The target is a cyanobacterial fertility inhibition FinO-like protein, or possibly one domain of it. The site in question combines the side of a helix, the loop that follows it, and nearby strand and loop residues.

Target sequence: MPTPGKLELTIKINEFPANVQTVENGWKQFDIDIGEQIVSVTLKPKVFKKLEQAQENYPMWVAAIAGQMGEKTEKGFVLKEPNVQTFEKKPKEPKEGAAPITSAAS

The binder is a nanobody (VHH) that starts out as: QLQLVESGGGLVQAGGSMRLSCAASGSIINDRMGWHRQAPGKQRELVAAINRKGAAYDDSVKGRFTISRDNTKNTVYLQMNSLKVEDTAVYYCARYVLRGGVFRTYWGQGTQVTVSS

The predicted pose of the binder on its target:
Amino acid sequence: MPTPGKLELTIKINEFPANVQTVENGWKQFDIDIGEQIVSVTLKPKVFKKLEQAQENYPMWVAAIAGQMGEKTEKGFVLKEPNVQTFEKKPKEPKEGAAPITSAAS
Amino acid sequence: QLQLVESGGGLVQAGGSMRLSCAASGSIINDRMGWHRQAPGKQRELVAAINRKGAAYDDSVKGRFTISRDNTKNTVYLQMNSLKVEDTAVYYCARYVLRGGVFRTYWGQGTQVTVSS
């Protein structure tokens, strides 16, 4: 009998998911490429809204998508019980340009 | 219809500077805009982004690169200073649109930046 263990996974992304599909009950499904595997994520609408809010509010952000390893798929696995936390990458003190300044330097 | 045209790339020596431009075919005032880059054999990475609240940078370019925009010319700029060989990549301008729950990214064709030692 193998010893019982708990596997917790966190996937970090800094781009809004591509090719989001709306599935049953308005849930949002998308894939994350974690290298040689594809992780399928299905989020409740309220959880997905955290990604939408980050995209709308922050010039740059990171989302931590946490859950458990679920069913195996042809290209990877499903993330079980996913939850999302978003973080703003703090802005640098730049000025938004009102006019371009061209300066050539080698 | 929504087109982005990058310019300003080329060859530069390490330690040098270069400015990229991205001209958009329509108003960009309400959009999040960004610059990505992709080196051979590596994943595309987000380098800098700007919206109405300000600008932010990947740690690899912070302090060296500055993103800015001119809303009257619908143009986004990337000023790159203190260039390193590892900054060599194709640089892509991006426009991000999230409307009614639908997300779409519009890409330019890219401009090559090559940093020689």
């Amino acid at each position: 009998m193998p010893t019982p263990g708990k596997l917790e996974l966190t996937i970090k992304i800094n781009e809004f998911p591509a090719n989001v599909q709306t599935v049953e009950n308005g849930w949002k499904q998308f894939d994350i490429d974690i290298g040689e595997q594809i992780v399928s994520v299905t989020l409740k609408p309220k959880v997905f809204k955290k990604l939408e809010q980050a995209q709308e509010n922050y010039p740059m952000w990171v989302a931590a998508i946490a859950g458990q390893m679920g069913e195996k798929t042809e290209k990877g696995f499903v993330l079980k019980e996913p939850n999302v936390q978003t973080f703003e990458k703090k802005p640098k003190e730049p000025k938004e340009g009102a006019a371009p300044i061209t300066s050539a330097a080698s | 219809q929504l087109q982005l045209v990058e310019s300003g790339g080329g060859l530069v020596q390490a330690g040098g500077s270069m400015r990229l431009s991205c001209a958009a075919s329509g108003s960009i005032i309400n959009d999040r805009m960004g610059w990505h880059r992709q080196a051979p054999g590596k994943q595309r990475e987000l380098v800098a982004a700007i919206n109405r609240k300000g600008a932010a940078y990947d740690d690899s370019v912070k302090g060296r690169f500055t993103i800015s925009r001119d809303n009257t010319k619908n143009t986004v700029y990337l000023q790159m200073n203190s260039l390193k060989v590892e900054d060599t990549a194709v640089y892509y301008c991006a426009r991000y649109v999230l409307r009614g729950g639908v997300f779409r990214t519009y890409w330019g064709q890219g401009t090559q930046v090559t940093v020689s030692s």

Numbering runs sequentially along each chain and follows no antibody scheme. Every structure here, and every effect of an edit, is a computed prediction rather than a measurement.

In the starting model, the binder's CDR3 lies against target Phe16 and the helix carrying Glu52, Gln55 and Glu56. CDR1, CDR2 and part of the framework gather around target Pro59 and Met60. Each candidate is built on and compared with the baseline, meaning the best design so far.

Candidate 1 is F103D, in CDR3, where Phe103 rests against target Phe16 and Gln55. Its predicted effect on binding is to weaken it severely. No reliable pose emerges, but a likely reason is that aspartate must shed water to sit beside an aromatic ring and gets little in return.

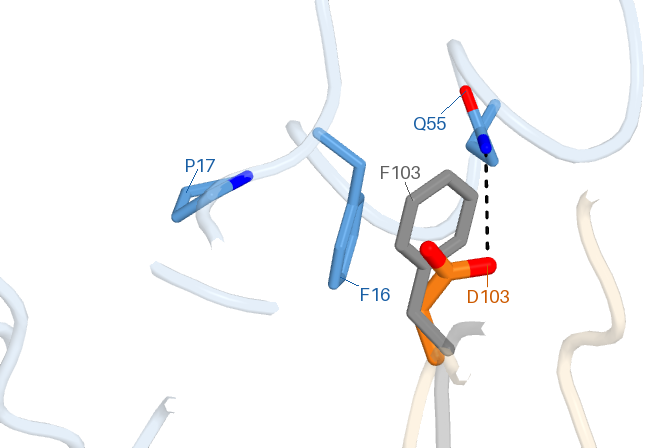
F103D beside target Phe16, Pro17 and Gln55, with the old side chain in gray, the new one in orange and the target's residues in blue. Here and below, any dashes link polar atoms that lie close in one sampled model; the description keeps to bonds found in a majority of the models.

Candidate 2 is R32N+N51W+A55N. In CDR1, Arg32 hydrogen-bonds to target Gln55 and the Pro59 backbone. In CDR2, Asn51 leans on Pro59, and Ala55 shares a backbone hydrogen bond with target Lys92. After these edits, the binder is expected to hold on far more loosely than the baseline does. It cannot be placed with confidence. Lost reach at 32 or crowding by tryptophan could be responsible, but the three edits cannot be separated.

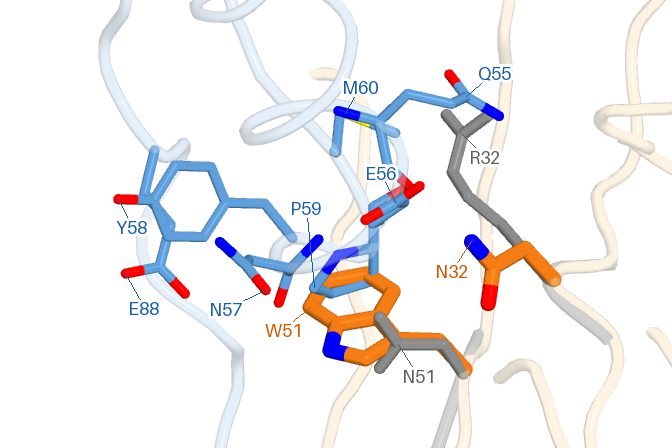
N51W and R32N, with the variant laid onto the earlier design's pose, among target Gln55, Glu56, Asn57, Tyr58, Pro59, Met60 and Glu88.

Candidate 3, F103Q, again replaces the ring that meets target Phe16 and Gln55. Carrying it, the binder is predicted to bind like the baseline, which stays in place. Gln103 keeps both contacts and hydrogen-bonds to Gln55, while a shift in pose lets the backbone of binder Gly101 bond to target Glu52. Apparently the ring is dispensable, and aspartate's trouble is its charge or shorter reach.

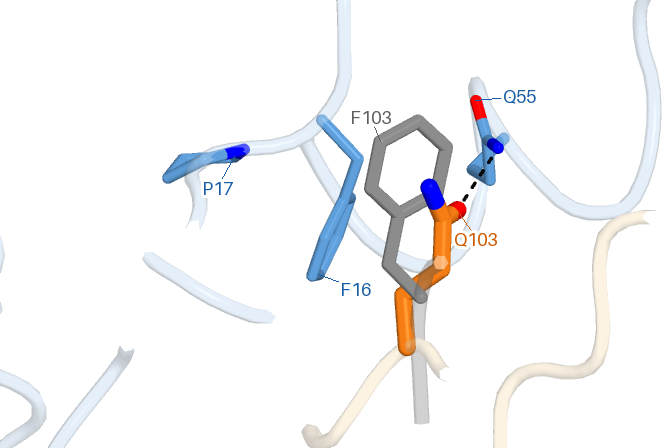
F103Q with target Phe16, Pro17 and Gln55.

Candidate 4 is A55V, at the CDR2 alanine whose backbone pairs with that of target Lys92. What this does to modelled binding is weaken it. There is no dependable pose to inspect, though a side chain that branches so close to the backbone may make that pairing harder.

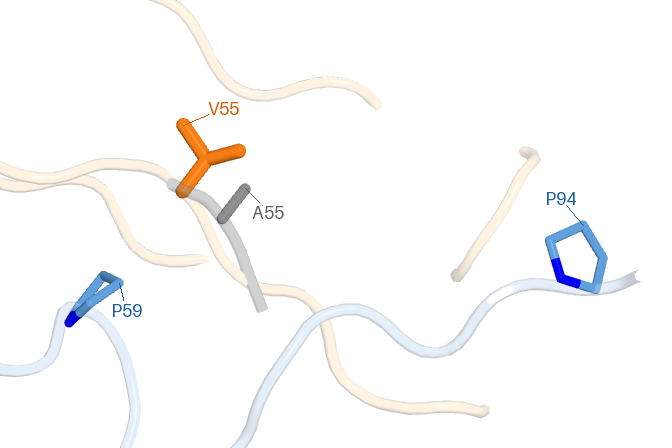
A55V with target Pro59 and Pro94.

Candidate 5 is L98Q, in CDR3, where Leu98 nestles among target Phe16, Glu52, Gln55 and Glu56. After the edit, the predicted hold is about as tight as the baseline's, and leucine stays. Gln98 only grazes Glu56, but the pose adjusts and binder Phe103 picks up Glu52 and Glu56. That neighbor may be making up for the lost packing.

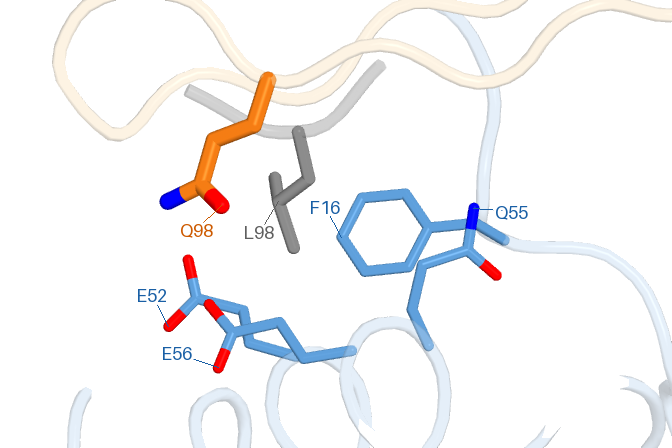
L98Q with target Phe16, Glu52, Gln55 and Glu56.

Candidate 6 is A56I+Y96S+G101H. Ala56 in CDR2 sits against target Pro59 and Met60, while Tyr96 and Gly101 in CDR3 brush target Gln55 and Glu52, respectively. With all three, the binder is computed to bind far worse than the baseline. No trustworthy pose results. Enlarging two very small residues at the interface could prevent a close approach, though losing the tyrosine may matter too.

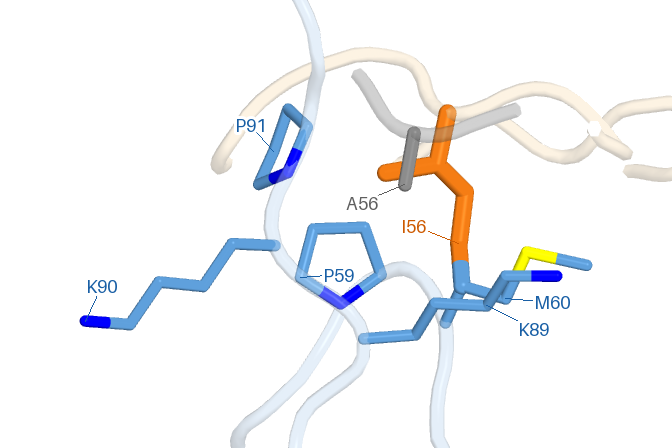
A56I with target Pro59, Met60, Lys89, Lys90 and Pro91.

Candidate 7, F103L, puts leucine where phenylalanine contacts target Phe16 and Gln55. The predicted effect is to strengthen binding, and this becomes the baseline. Leu103 keeps both partners, and in the shifted pose the binder's Gly101 backbone bonds to target Glu52. Binder Arg32 loses its hydrogen bond to Gln55, and binder Arg44 its salt bridge to target Glu15. F103Q gains the same Gly101 bond without improving, so the advantage probably involves a compact, nonpolar side chain against Phe16.

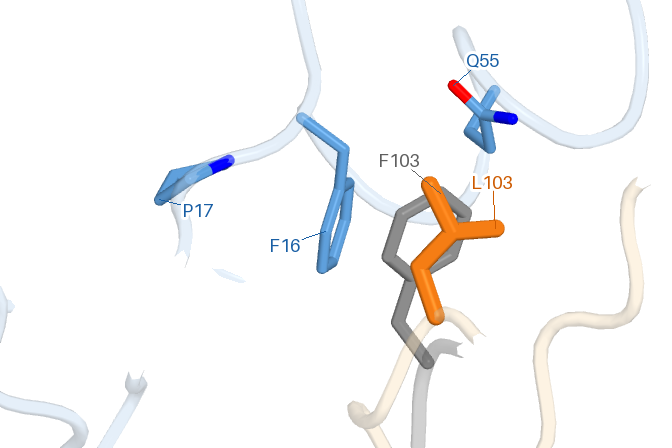
F103L with target Phe16, Pro17 and Gln55.

Candidate 8 is R99S, at a CDR3 arginine with no lasting target contact. Afterward, the binder is expected to grip about as tightly as the baseline, so the edit is not kept. The pose moves, but serine finds no partner either, which suggests that this charge contributes little.

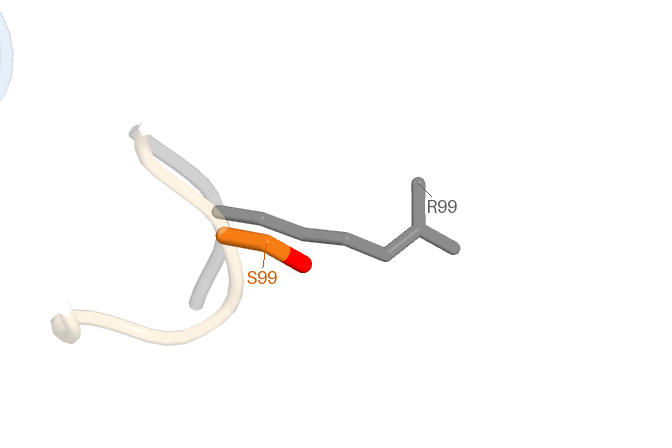
R99S, with no target residue close enough to be drawn.

Candidate 9 is I29L, at a CDR1 residue that also has no regular contact with the target. Carrying it, the binder matches the baseline in predicted binding, and isoleucine remains. Leu29 is similarly unengaged. The pose shifts and binder Arg32 gives up a hydrogen bond it makes in the baseline to the target's Tyr58 backbone, at no apparent cost.

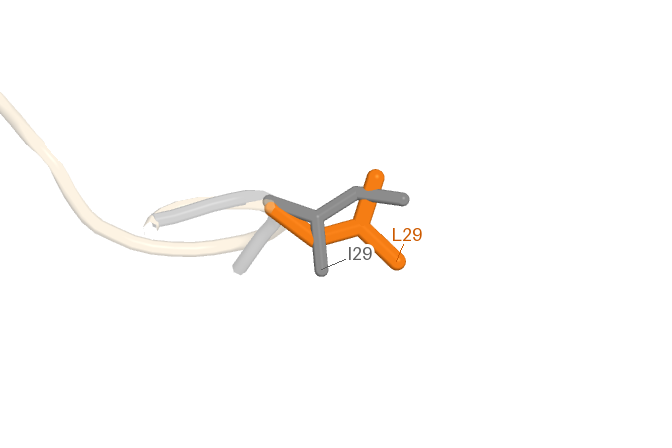
I29L, with the old binder laid onto the new pose and no target residue near enough to be drawn.

Candidate 10 is I50L+G54V+Y96T. Ile50 and Gly54 in CDR2 skim target Pro59, and Tyr96 in CDR3 lightly touches target Gln55. Together, the edits weaken predicted binding. In a shifted pose, Leu50 loses touch with the target, Val54 presses on Pro59, Thr96 hydrogen-bonds to Gln55, and binder His36 bonds to target Glu15. However, binder Arg32 and Asn51 lose their bonds to the backbones of target Tyr58 and Asn57, and binder Leu98 leaves target Phe16. The new contacts seem not to repay the disturbance, though no single edit can be blamed.

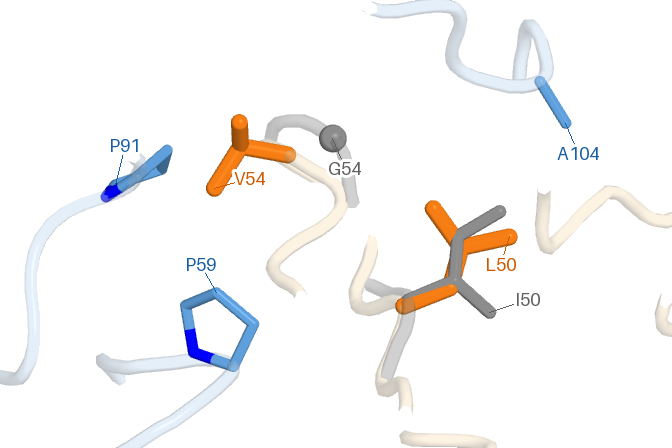
G54V and I50L, with the old binder laid onto the new pose, near target Pro59, Pro91 and Ala104.

Candidate 11 is R32K. In the baseline, Arg32 lies on target Pro59 and hydrogen-bonds to the backbones of Tyr58 and Pro59. After R32K, the modelled binder holds on more tightly than the baseline does, and the edit is carried forward. With the pose adjusted, Lys32 bonds to the backbones of target Gln55 and Tyr58 and lies along Gln55 and Pro59, while binder Ala56 comes off Pro59. Lysine's compact charged tip may fit among the carbonyl oxygens at the helix end better than arginine's broad, flat one.

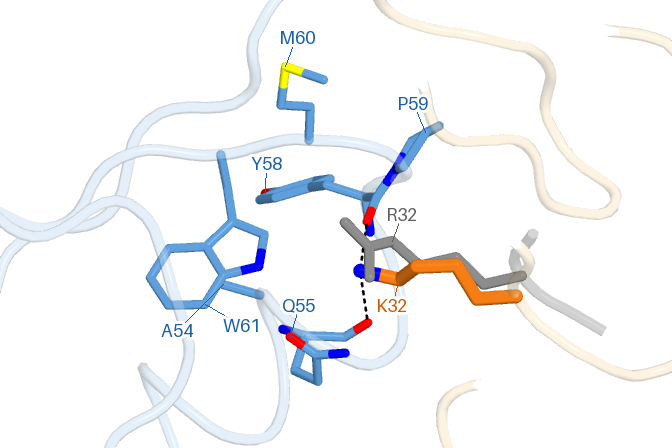
R32K with target Ala54, Gln55, Tyr58, Pro59, Met60 and Trp61.

Candidate 12 is G101I, at the CDR3 glycine whose backbone bonds to target Glu52. With isoleucine there, the binder is predicted to bind worse than the baseline. Ile101 reaches target Val20, Lys28 and Phe48, and binder Ala56 regains target Pro59, but the Glu52 bond is gone. Glycine allows backbone shapes that other residues resist, and the loop may need one to make that bond.

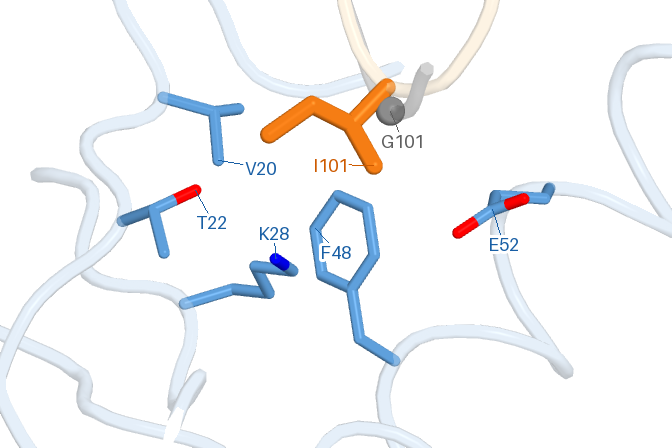
G101I with target Val20, Thr22, Lys28, Phe48 and Glu52.

Candidate 13 is A56L, at the alanine now resting on target Met60. What it does to computed binding is weaken it sharply. Leu56 contacts target Pro59, Met60 and the whole stretch from Glu88 to Pro91, and the pose changes. More contacts need not mean a better fit: the larger side chain plausibly acts as a wedge between these two target segments.

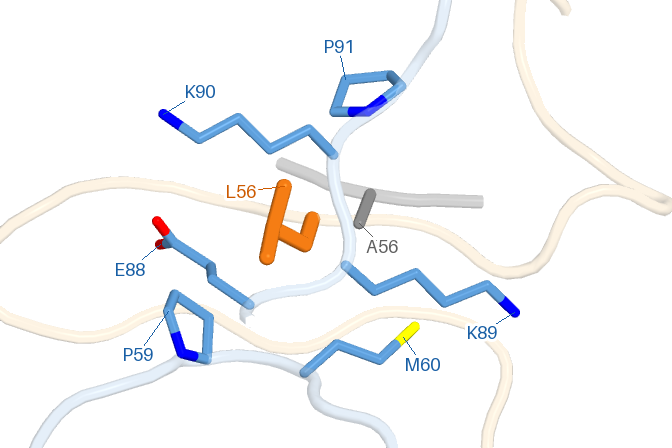
A56L with target Pro59, Met60, Glu88, Lys89, Lys90 and Pro91.

Candidate 14 is K32R+A55D+L98M. Lys32 bonds to the backbones of target Gln55 and Tyr58, Ala55 to that of target Lys92, and Leu98 sits between target Phe16 and the helix. After these edits, the predicted hold is far looser than the baseline's. The pose shifts, and Arg32 bonds to the target's Pro59 backbone instead. Asp55 loses the Lys92 bond and merely brushes target Pro59 and Pro91, and Met98 lacks leucine's contact with target Glu52. Undoing R32K probably accounts for some of the loss, but each edit's share is unknown.

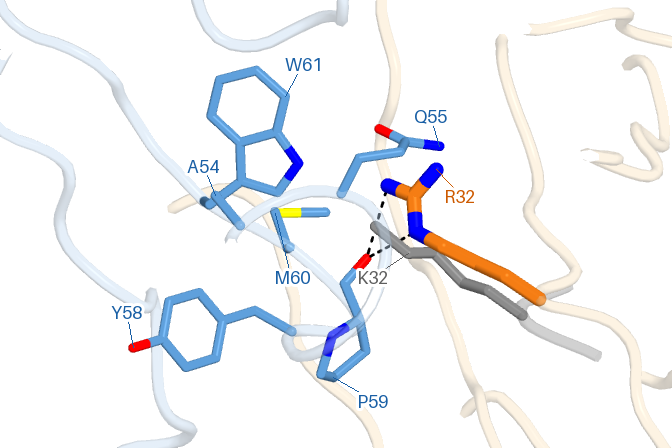
K32R with target Ala54, Gln55, Tyr58, Pro59, Met60 and Trp61.

Candidate 15 is D31Y+V102I+R104T, with one edit in CDR1 and two in CDR3. None of the old residues touches the target consistently. Carrying the three, the binder is expected to bind better than the baseline, and replaces it. The pose shifts and Ile102 just reaches target Val20, while Tyr31 and Thr104 have no stable partner. The contacts do not explain the gain or single out an edit.

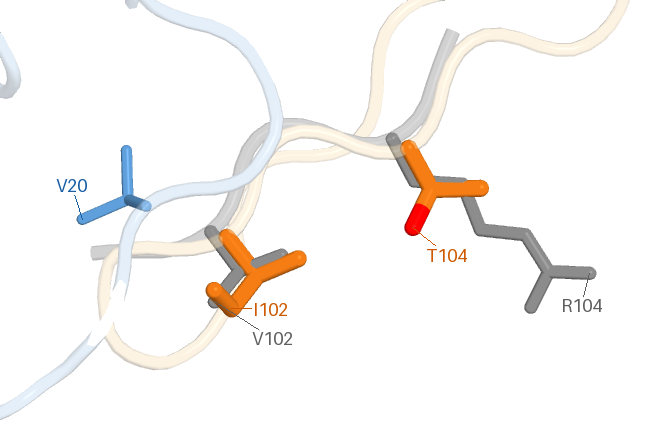
V102I and R104T with target Val20.

Candidate 16, G101D, replaces the glycine that still bonds through its backbone to target Glu52. The modelled effect is to weaken binding greatly. In an altered pose, Asp101 forms a salt bridge with target Lys28, hydrogen-bonds to Thr22 and lies against Phe48, but the Glu52 bond disappears. As with isoleucine, the new contacts may not make up for a disturbed loop, and the nearby Glu52 could also repel the added charge.

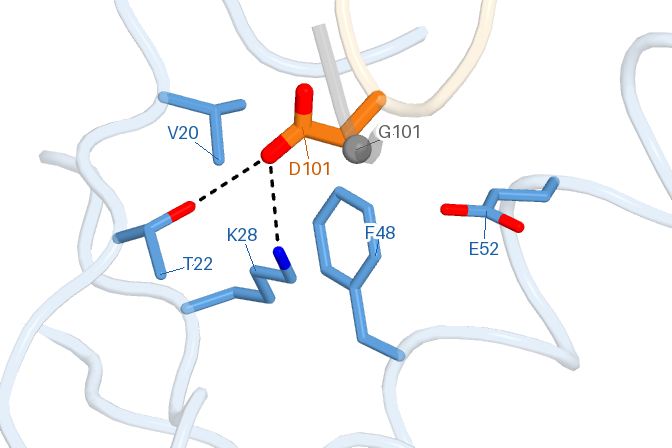
G101D with target Val20, Thr22, Lys28, Phe48 and Glu52.

Candidate 17 repeats G101I, this time with Ile102 next to the glycine that bonds to target Glu52. After the edit, the binder is predicted to hold on far more loosely than the baseline does. Ile101 again trades that bond for contact with target Val20, Lys28 and Phe48. Seeing this in two backgrounds supports the idea that glycine's backbone matters more here than added packing.

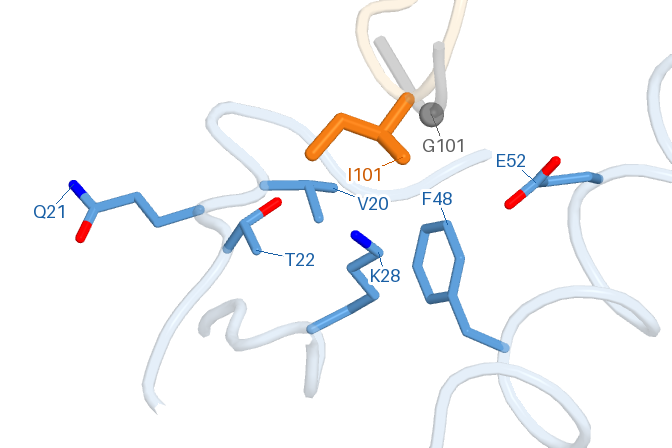
G101I with target Val20, Gln21, Thr22, Lys28, Phe48 and Glu52.

Candidate 18 is L98H, at the leucine surrounded by target Phe16, Glu52, Gln55 and Glu56. With histidine, the binder is computed to bind far worse than the baseline. Yet His98 keeps those neighbors and hydrogen-bonds to both glutamates, and the shifted pose restores the salt bridge from binder Arg44 to target Glu15, so the contacts alone do not explain the loss. Perhaps burying a rigid polar ring costs more than its bonds return. The tolerated glutamine of candidate 5 mostly stays out of this spot, and has binder Phe103 to cover for it.

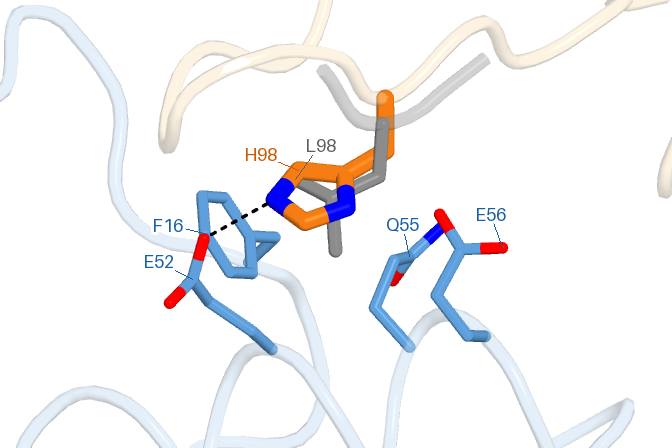
L98H with target Phe16, Glu52, Gln55 and Glu56.

The best design overall is candidate 15, which differs from the start by D31Y+R32K+V102I+F103L+R104T. It is predicted to bind far better than the starting nanobody, and its interface is modelled with confidence.

Its sequence is: QLQLVESGGGLVQAGGSMRLSCAASGSIINYKMGWHRQAPGKQRELVAAINRKGAAYDDSVKGRFTISRDNTKNTVYLQMNSLKVEDTAVYYCARYVLRGGILTTYWGQGTQVTVSS

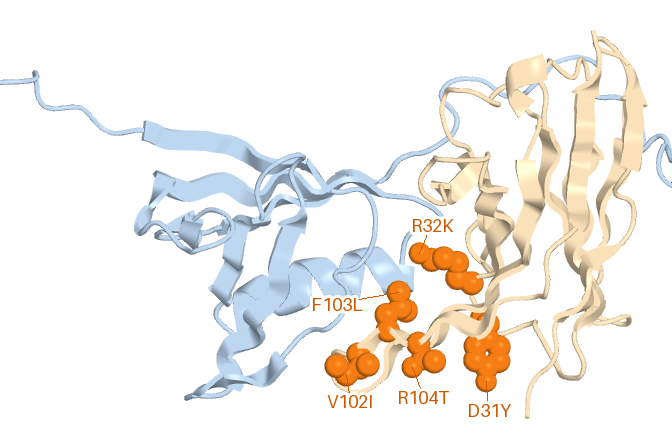
The whole final complex, with the target in pale blue, the binder in pale orange and the side chains that differ from the start as orange spheres.

For this target, the predictions favor a binder that fits closely around the Pro59 and Met60 loop while covering Phe16 and the neighboring helix. At the loop, they prefer lysine to arginine at binder position 32, where in the final model it bonds to the backbones of target Gln55, Tyr58 and Pro59. Binder Ala49 and Asn51 rest on Pro59, with Asn51 also bonding to the target's Asn57 backbone, and binder Leu46 and Ala56 meet Met60. Salt bridges from binder Lys53 and Asp59 to target Glu88 and Lys89 flank this patch, though no edit tests them.

At the helix, the predictions favor a compact nonpolar leucine at binder position 103, leucine at 98 (with glutamine tolerated alongside Phe103), and glycine at 101 for its backbone bond to target Glu52. They also favor Tyr31, Ile102 and Thr104 in the binder, as a set. They argue against aspartate at 103, histidine at 98, and larger side chains at 55, 56 and 101, even where the replacement adds contacts.